The target, a KTSC domain-containing protein from Terriglobia (possibly one domain of a longer chain): MNWVAVDSSVFASVAYRCDQRQLFLRFHSGKVYRYFGFPSEHYDELLAAESKGGYFAESIRGKFLYEEVREA
The starting binder, a 90-residue minibinder: MSEFEKLLEIFEENATEKEIKLLKKLLKILEKEVLKAIKKNISKKEFNDKFLKKYVLPQENNFKDFELFLVFIDVKYVFLKKIYKKILSQ

The site on the target is a mixed surface. Phe27, Lys31 and Tyr33 lie on strands; Lys52, Gly53, Gly54, Phe56, Ala57 and Glu58 are helical; Asp7, Ser9, Val10, His28, Ser29, Glu50, Ser51 and Arg61 sit in loops. It therefore offers greasy patches, small polar groups and charges of both signs. The starting binder met it with helices 1, 3 and 4 and the loop before helix 4. In that loop and helix, Leu57 lay against the target's His28, Phe66 against Ser29, and Val71 against Val10, Gly53 and Phe56, while Glu67 and Asp74 made hydrogen bonds. The complexes were modelled by computer and the binding outcomes predicted from those models; nothing was measured, and whether any of these designs really binds is unknown.

The first candidate carried Glu3 to Ser. Once this edit was made, the binder was predicted to grip the target about as tightly as the best design so far, which stayed as it was. Glu3, on helix 1, had sat near the target's Glu58, two negative charges side by side. Ser3 instead made a hydrogen bond with Glu58 and rested against it. Removing the repulsion looks sensible, but any gain was probably too small to show.

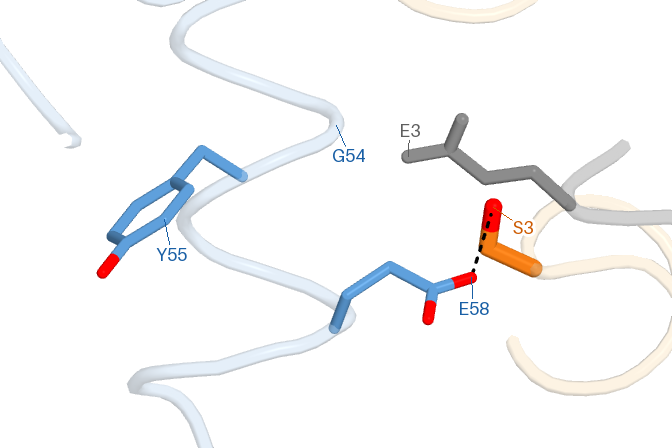
Close-up of Glu3 to Ser, with the old side chain in gray, the new one in orange and the target's Gly54, Tyr55 and Glu58 in blue. In every panel, a dashed line is a polar contact in that particular model; the text goes by what most predictions agree on, which may be fewer bonds.

The next candidate combined Glu60 to His with Phe66 to Asn. With these edits, the binder was predicted to bind the target much less tightly, and neither was kept. Glu60, in the loop, had only grazed the target's Ser29, whereas Phe66, on helix 4, lay firmly against it. The new model was too uncertain for its contacts to be read. Asn is smaller and more polar than Phe, which may have cost packing, but the two edits cannot be separated.

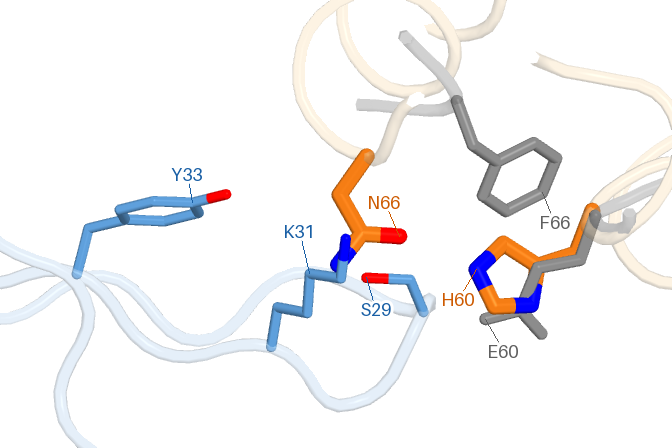
Close-up of Phe66 to Asn and Glu60 to His, laid onto the earlier design's pose, with the target's Ser29, Lys31 and Tyr33.

Another candidate paired Phe66 to Leu with Leu68 to Glu, both on helix 4. Were the binder to take on these edits, the expected result was a loss of binding, so the best design so far stood. Phe66 had covered the target's Ser29, and Leu68 had brushed Arg61. No dependable placement came out of the modelling. A Glu near Arg61 should have suited the charge there, so the contacts do not explain the loss; the smaller, non-aromatic Leu66 may have contributed.

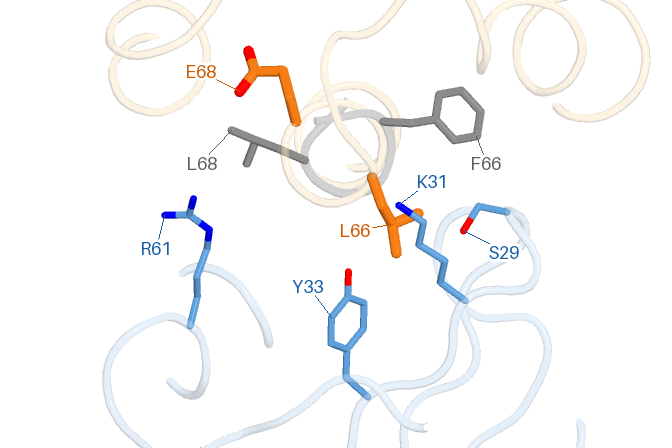
Close-up of Phe66 to Leu and Leu68 to Glu, laid onto the earlier design's pose, with the target's Ser29, Lys31, Tyr33 and Arg61.

Three edits came together in the following candidate: Lys45 to His, Asn48 to Thr and Glu60 to Asn. Adding them was predicted to make binding far weaker, and none was carried forward. On helix 3, Lys45 had skimmed the target's Asp7, while Asn48 had hydrogen-bonded to Asp7 and sat against Ser9. Glu60 had barely met Ser29. The new arrangement could not be trusted in detail. Thr is shorter than Asn and may not have reached as well, though any of the three could be responsible.

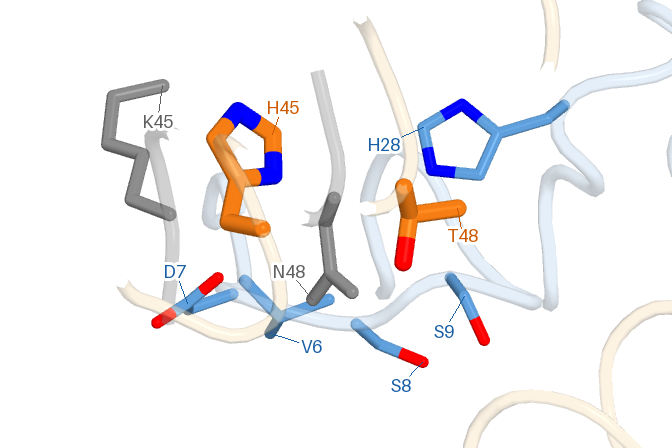
Close-up of Lys45 to His and Asn48 to Thr, laid onto the earlier design's pose, with the target's Val6, Asp7, Ser8, Ser9 and His28.

A further candidate joined Leu8 to Lys with Glu60 to Met. Together these edits rendered the binder much stickier toward the target, by prediction, and the pair was carried forward as the best design so far. Position 8, on helix 1, had no lasting contact with the target before or after. Met60 now lay against the target's Ser29, which Glu60 had scarcely reached. Nearby, Lys45 settled against Asp7, while Lys44 left Asp7, Leu52 left Ser9 and Asp65 lost its salt bridge with Arg61. Met's long, uncharged side chain plausibly helped, but the share owed to Lys8 is unknown.

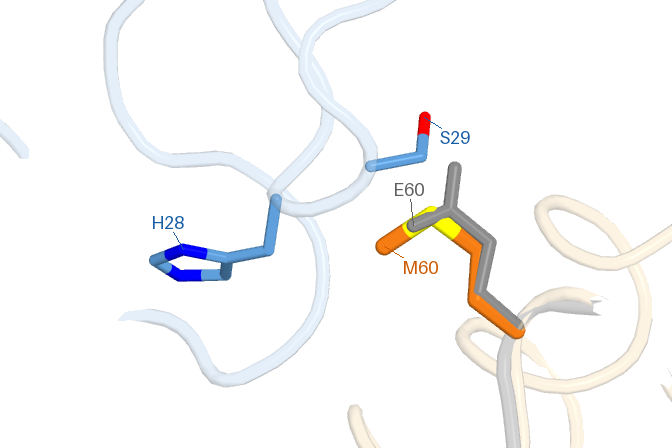
Close-up of Glu60 to Met, with the target's His28 and Ser29.

Next, Leu52 to Ile was examined on its own. Binding to the target was predicted to be diminished by it, and Leu52 stayed. In the best design so far, Leu52, on helix 3, packed against the target's His28. Ile52 kept that contact and added Ser9, and Val71 picked up Val10. On contacts alone this looked like a gain, so they do not explain the weaker prediction. Ile has the same size as Leu but branches closer to the backbone, and that difference in shape may matter here.

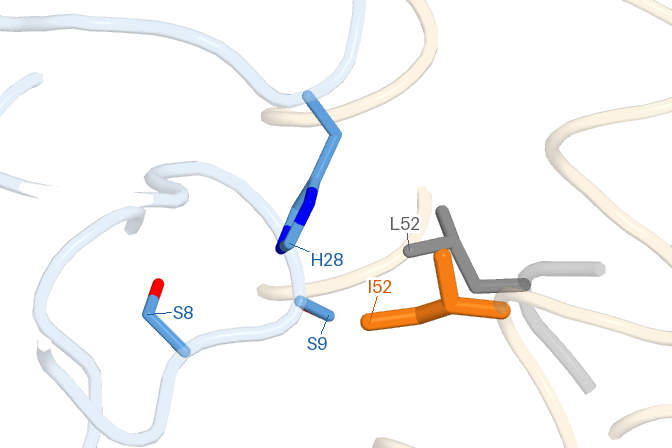
Close-up of Leu52 to Ile, with the target's Ser8, Ser9 and His28.

The candidate after that held Glu67 to Pro and Val71 to Phe, both on helix 4. Once these edits were made, the binder was predicted to grip the target far more loosely than the best design so far, which was retained. Glu67 had lain along the target's Phe27 and Lys31 and hydrogen-bonded to Ser29; Val71 had nestled against Gly53 and Phe56. The changed complex gave no reliable contacts. Proline tends to break helices, which may have disturbed this whole stretch, so the result says little about Phe71 itself.

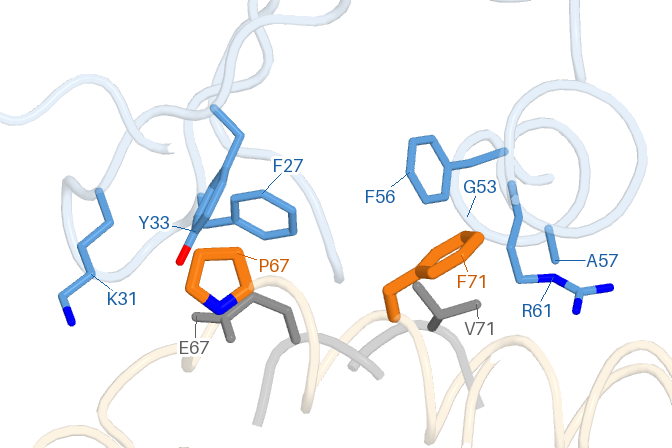
Close-up of Glu67 to Pro and Val71 to Phe, with the target's Phe27, Lys31, Tyr33, Gly53, Phe56, Ala57 and Arg61.

Another candidate tested Val71 to Gln alone. With this edit, the binder was predicted to bind the target much less tightly, and Val71 remained. As before, Val71 sat against the target's Gly53 and Phe56, a small, nonpolar side chain against a nonpolar patch. The model offered no placement firm enough to show what Gln71 touched. The likely reason is polarity: a bulkier amide group is a poor match for this greasy spot.

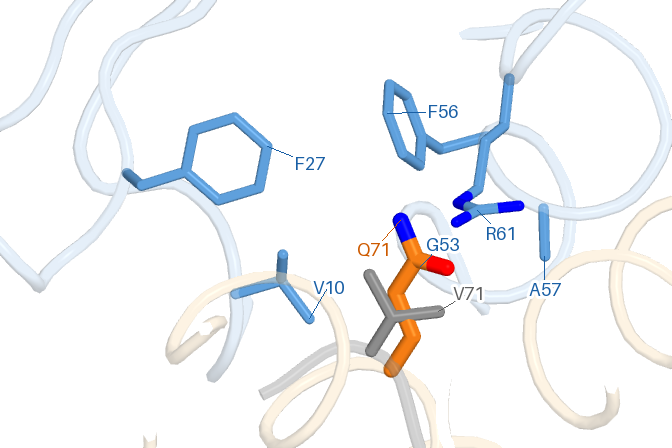
Close-up of Val71 to Gln, laid onto the earlier design's pose, with the target's Val10, Phe27, Gly53, Phe56, Ala57 and Arg61.

The next candidate brought together Ile10 to Val, Asn48 to Pro and Phe66 to Arg. Were the binder to take on all three, the computed result was a large loss of binding, and the best design so far went unchanged. Val10 still grazed the target's Arg61, as Ile10 had, and Arg66 still covered Ser29. Pro48, however, lost Asn48's contact with Ser9. Lys44 gave up its hydrogen bond to the backbone of Glu50, and Lys45 left Asp7. New touches from Phe47 to Ser9, Glu67 to Tyr33 and Leu70 to His28 did not make up for this. A proline within helix 3 may have unsettled that helix, though the edits were not separated.

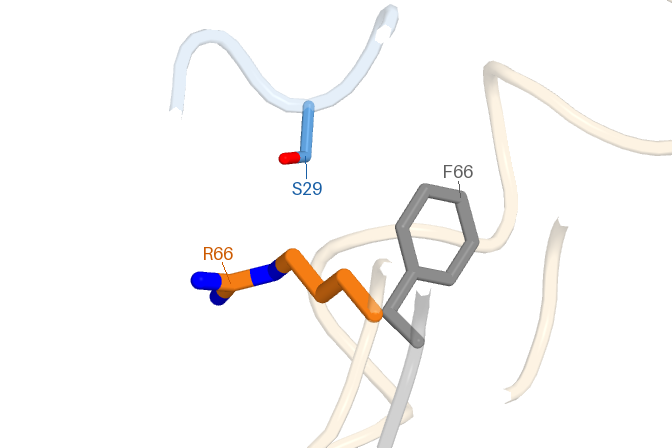
Close-up of Phe66 to Arg, with the target's Ser29.

Leu57 to Asn was the sole edit in the following candidate. Adding it to the binder was predicted to make binding much weaker, so Leu57 was kept. Leu57, in the loop, had packed against the target's His28, and Asn57 held no lasting contact. Elsewhere, the backbone of Lys45 formed a hydrogen bond with Asp7, Leu52 reached Ser9 and Val71 reached Val10, yet the prediction still fell sharply. A polar side chain probably could not replace the greasy cover over His28.

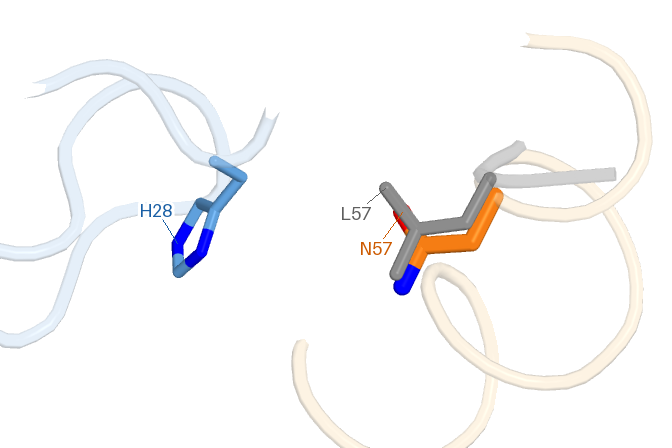
Close-up of Leu57 to Asn, with the target's His28.

A further candidate coupled Asp74 to Tyr with Val75 to Leu on helix 4. These edits were predicted to render the binder far less sticky toward the target, and neither was taken up. Asp74 had been busy: hydrogen bonds to the target's Ser9 and Ser51, another to the backbone of Gly53, and contact with Val10. Val75 had only skimmed Ser51, Gly53 and Gly54. The resulting pose was too doubtful to interpret. Tyr is much larger than Asp and carries no charge, so it probably could not take over that compact set of bonds, though Leu75 may have added to the trouble.

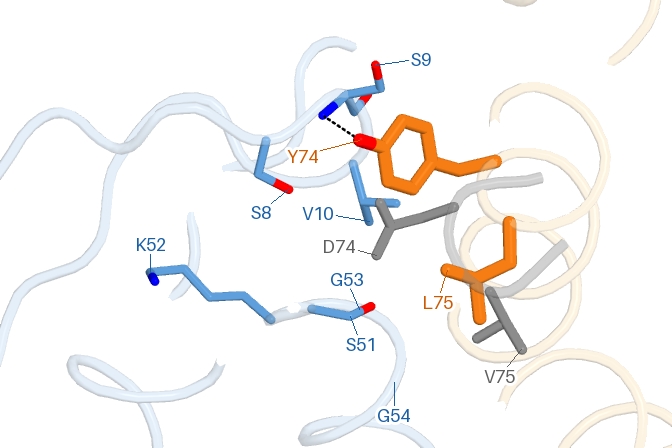
Close-up of Asp74 to Tyr and Val75 to Leu, with the target's Ser8, Ser9, Val10, Ser51, Lys52, Gly53 and Gly54.

Then Asn48 to Gln was examined. Binding to the target was predicted to be enhanced by it, and Gln48 joined Lys8 and Met60 in the best design so far. Both Asn48 and Gln48, on helix 3, rested against the target's Ser9, and the only other change was that Val78 drew away from Ser51. The contacts therefore explain little. Gln keeps the same amide group on a slightly longer side chain, which may suit the polar surface around Ser9.

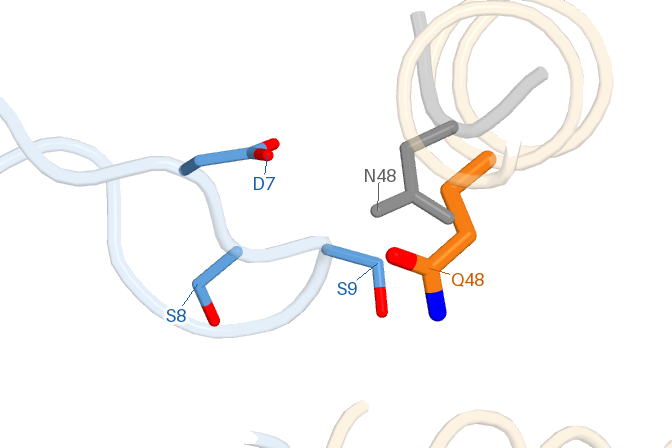
Close-up of Asn48 to Gln, with the target's Asp7, Ser8 and Ser9.

The next candidate revisited Glu3 to Ser, now with Phe69 to Leu and Phe79 to Glu. Once these edits were made, the binder was predicted to grip the target more tightly than before, and all three were carried into the best design so far. Ser3 again replaced a like-charge clash with a hydrogen bond to the target's Glu58. Positions 69 and 79, on helix 4, had no steady contact with the target either way, while Val71 gained Gly53. Because Ser3 alone had made no difference in the starting design, the gain cannot simply be assigned to it.

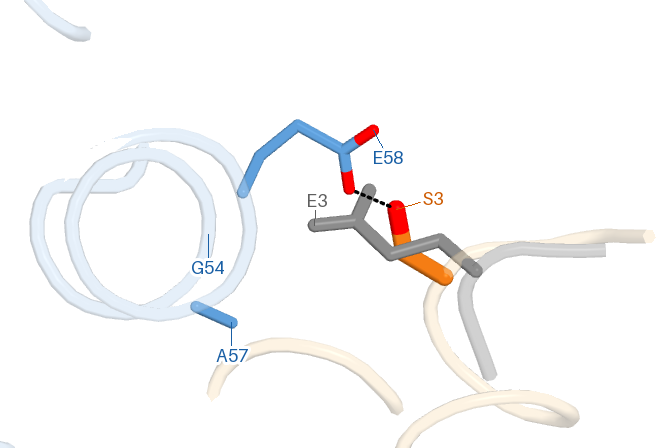
Close-up of Glu3 to Ser, with the target's Gly54, Ala57 and Glu58.

Another candidate grouped Met60 to Glu, Val78 to Ala and Lys85 to Glu. With these edits, the binder was predicted to bind the target less tightly, and none was adopted. Glu60 still lay against the target's Ser29, as Met60 had. Ala78 lost the faint touch Val78 had made with Ser51, and position 85 met nothing in either version. So little changed that the contacts barely account for the drop; the return of a charge at position 60 is one possible cause among three.

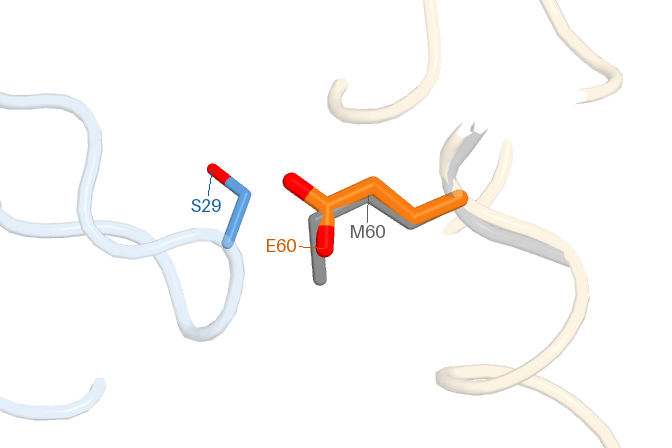
Close-up of Met60 to Glu, with the target's Ser29.

The following candidate combined Leu7 to Phe, Lys45 to Asp and Asp74 to Val. Were the binder to take on these edits, the expected result was a large loss of binding, and the best design so far held. Leu7, on helix 1, had packed against the target's Ala57, and Lys45 against Asp7. Asp74 had touched Val10 and hydrogen-bonded to Ser51 and the backbone of Gly53. No trustworthy new contacts emerged. Charge and polarity offer a plausible reason: Asp45 would bring a second negative charge toward Asp7, and Val74 has no side-chain group for hydrogen bonding.

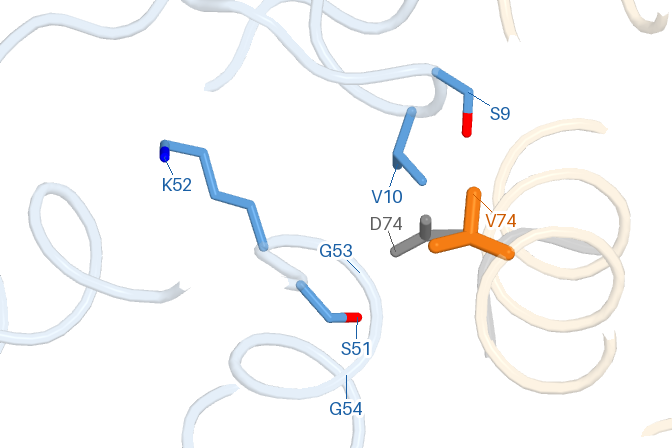
Close-up of Asp74 to Val, laid onto the earlier design's pose, with the target's Ser9, Val10, Ser51, Lys52, Gly53 and Gly54.

Leu52 to Tyr and Val78 to Asn came next as a pair. Adding them was predicted to make binding far weaker, and both were dropped. Tyr52 exchanged Leu52's contact with the target's His28 for packing and a hydrogen bond at Ser9, and Asn78 gained a hydrogen bond to Ser51. Meanwhile, Val71 lost Gly53, and Asp74 lost its bond to that residue's backbone. Tyr's extra bulk may have shifted the binder, at a cost the new hydrogen bonds did not cover.

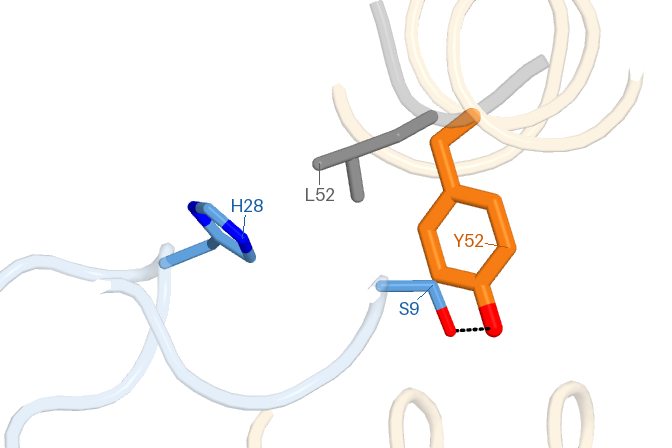
Close-up of Leu52 to Tyr, with the target's Ser9 and His28.

A further candidate carried Leu7 to Glu alone. It rendered the binder no more or less sticky toward the target, by prediction, and Leu7 stayed. Leu7 had packed against the target's Ala57, whereas Glu7 formed a salt bridge with Arg61. Leu68 then lost its contact with Arg61, and Val71 its contact with Gly53. The new pairing of opposite charges probably offset the packing given up.

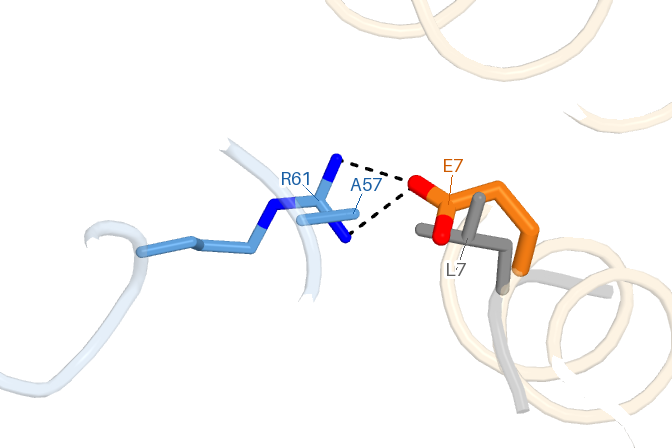
Close-up of Leu7 to Glu, with the target's Ala57 and Arg61.

Next, Leu52 to Val, Asp65 to Tyr and Glu67 to Leu were examined together. Binding to the target was predicted to be strongly diminished by them, and the best design so far was left alone. Leu52 had covered the target's His28, and Asp65 had just reached Arg61. Glu67 had lain against Phe27, Lys31 and Tyr33 and hydrogen-bonded to Ser29. The modelled placement was again unreliable. Leu67 could neither make that hydrogen bond nor offer a negative charge near Lys31, a likely though unproven part of the loss.

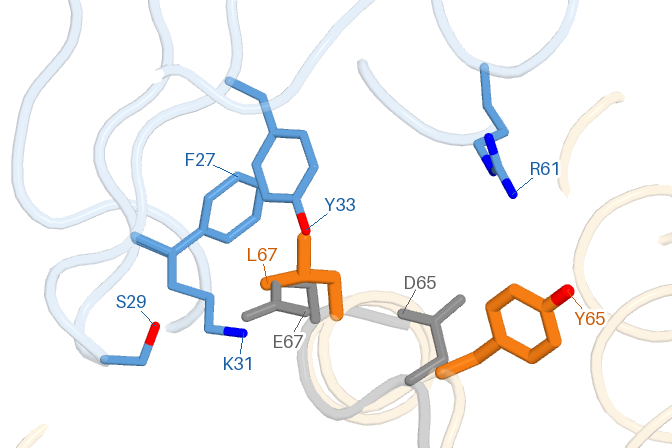
Close-up of Glu67 to Leu and Asp65 to Tyr, with the target's Phe27, Ser29, Lys31, Tyr33 and Arg61.

Another candidate tried Glu67 to Ser by itself. Once this edit was made, the binder was predicted to grip the target far more loosely than the best design so far, and Glu67 was kept. Ser67 held on to the target's Phe27 and the hydrogen bond with Ser29 but lost Lys31 and Tyr33. Ile10 gained Arg61 and Leu70 gained His28, while Leu68 let go of Arg61. Ser is short and uncharged, so it probably could not replace Glu's reach and its charge near Lys31.

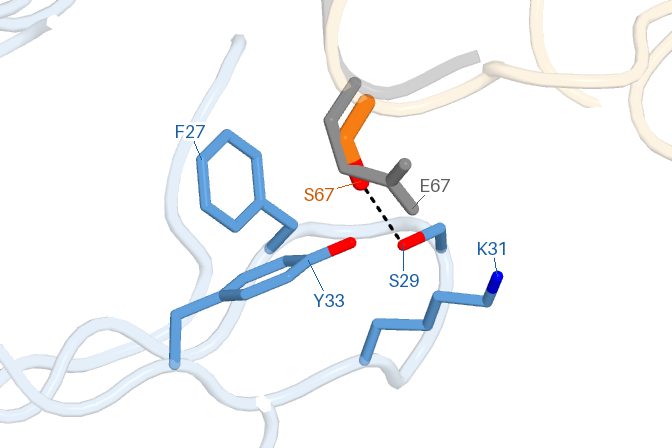
Close-up of Glu67 to Ser, with the target's Phe27, Ser29, Lys31 and Tyr33.

The overall best was therefore the design carrying Glu3 to Ser, Leu8 to Lys, Asn48 to Gln, Glu60 to Met, Phe69 to Leu and Phe79 to Glu, predicted to bind far better than the starting binder: MSSFEKLKEIFEENATEKEIKLLKKLLKILEKEVLKAIKKNISKKEFQDKFLKKYVLPQMNNFKDFELLLVFIDVKYVELKKIYKKILSQ

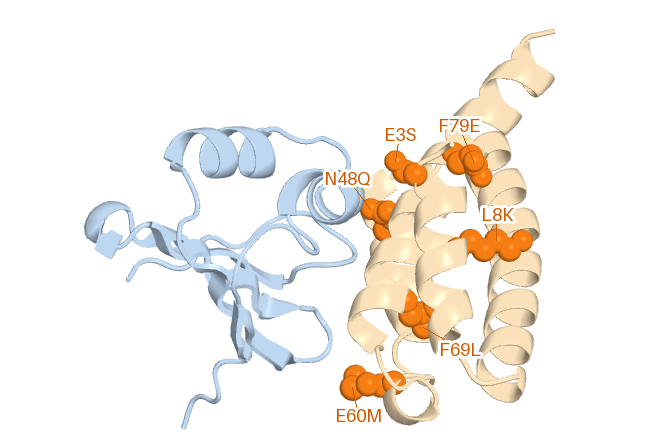
The whole final complex, with the target in pale blue, the binder in pale orange and the side chains that differ from the start as orange spheres.

What the predictions favor for this target is a binder whose helix 4 carries most of the interface. Position 67 calls for Glu, which lies along the target's Phe27, Lys31 and Tyr33 and bonds to Ser29; Ser alone was predicted to be far worse, and Pro and Leu did badly in company. Position 71 favors a small, nonpolar Val against Gly53 and Phe56, with Gln clearly disfavored. Asp74 seems to suit the small polar groups and exposed backbone around Ser51 and Gly53, though its replacements were never tested alone. Phe66 over Ser29 carries the same caution.

Around His28, the predictions favor Leu at both 57 and 52: Asn57 was costly by itself, and even the modest change to Ile52 hurt. Near Asp7 and Ser9, they favor Lys45 and a Gln at 48. Met60 looks better than Glu beside Ser29, but it was only ever judged together with other edits. Helix 1 is more forgiving, since Leu7 and Glu7 were predicted to be equivalent and Ser3 alone was neutral. The gains that arrived with positions 8, 69 and 79, which do not steadily touch the target, remain unexplained.

The predictions advise against polar side chains on the greasy patches, loss of the negative charge at 67, and, more tentatively, proline within helices 3 or 4 and negative charge facing Asp7. They also warn that a new hydrogen bond is no bargain if it costs the packing on His28 or the contacts at Gly53.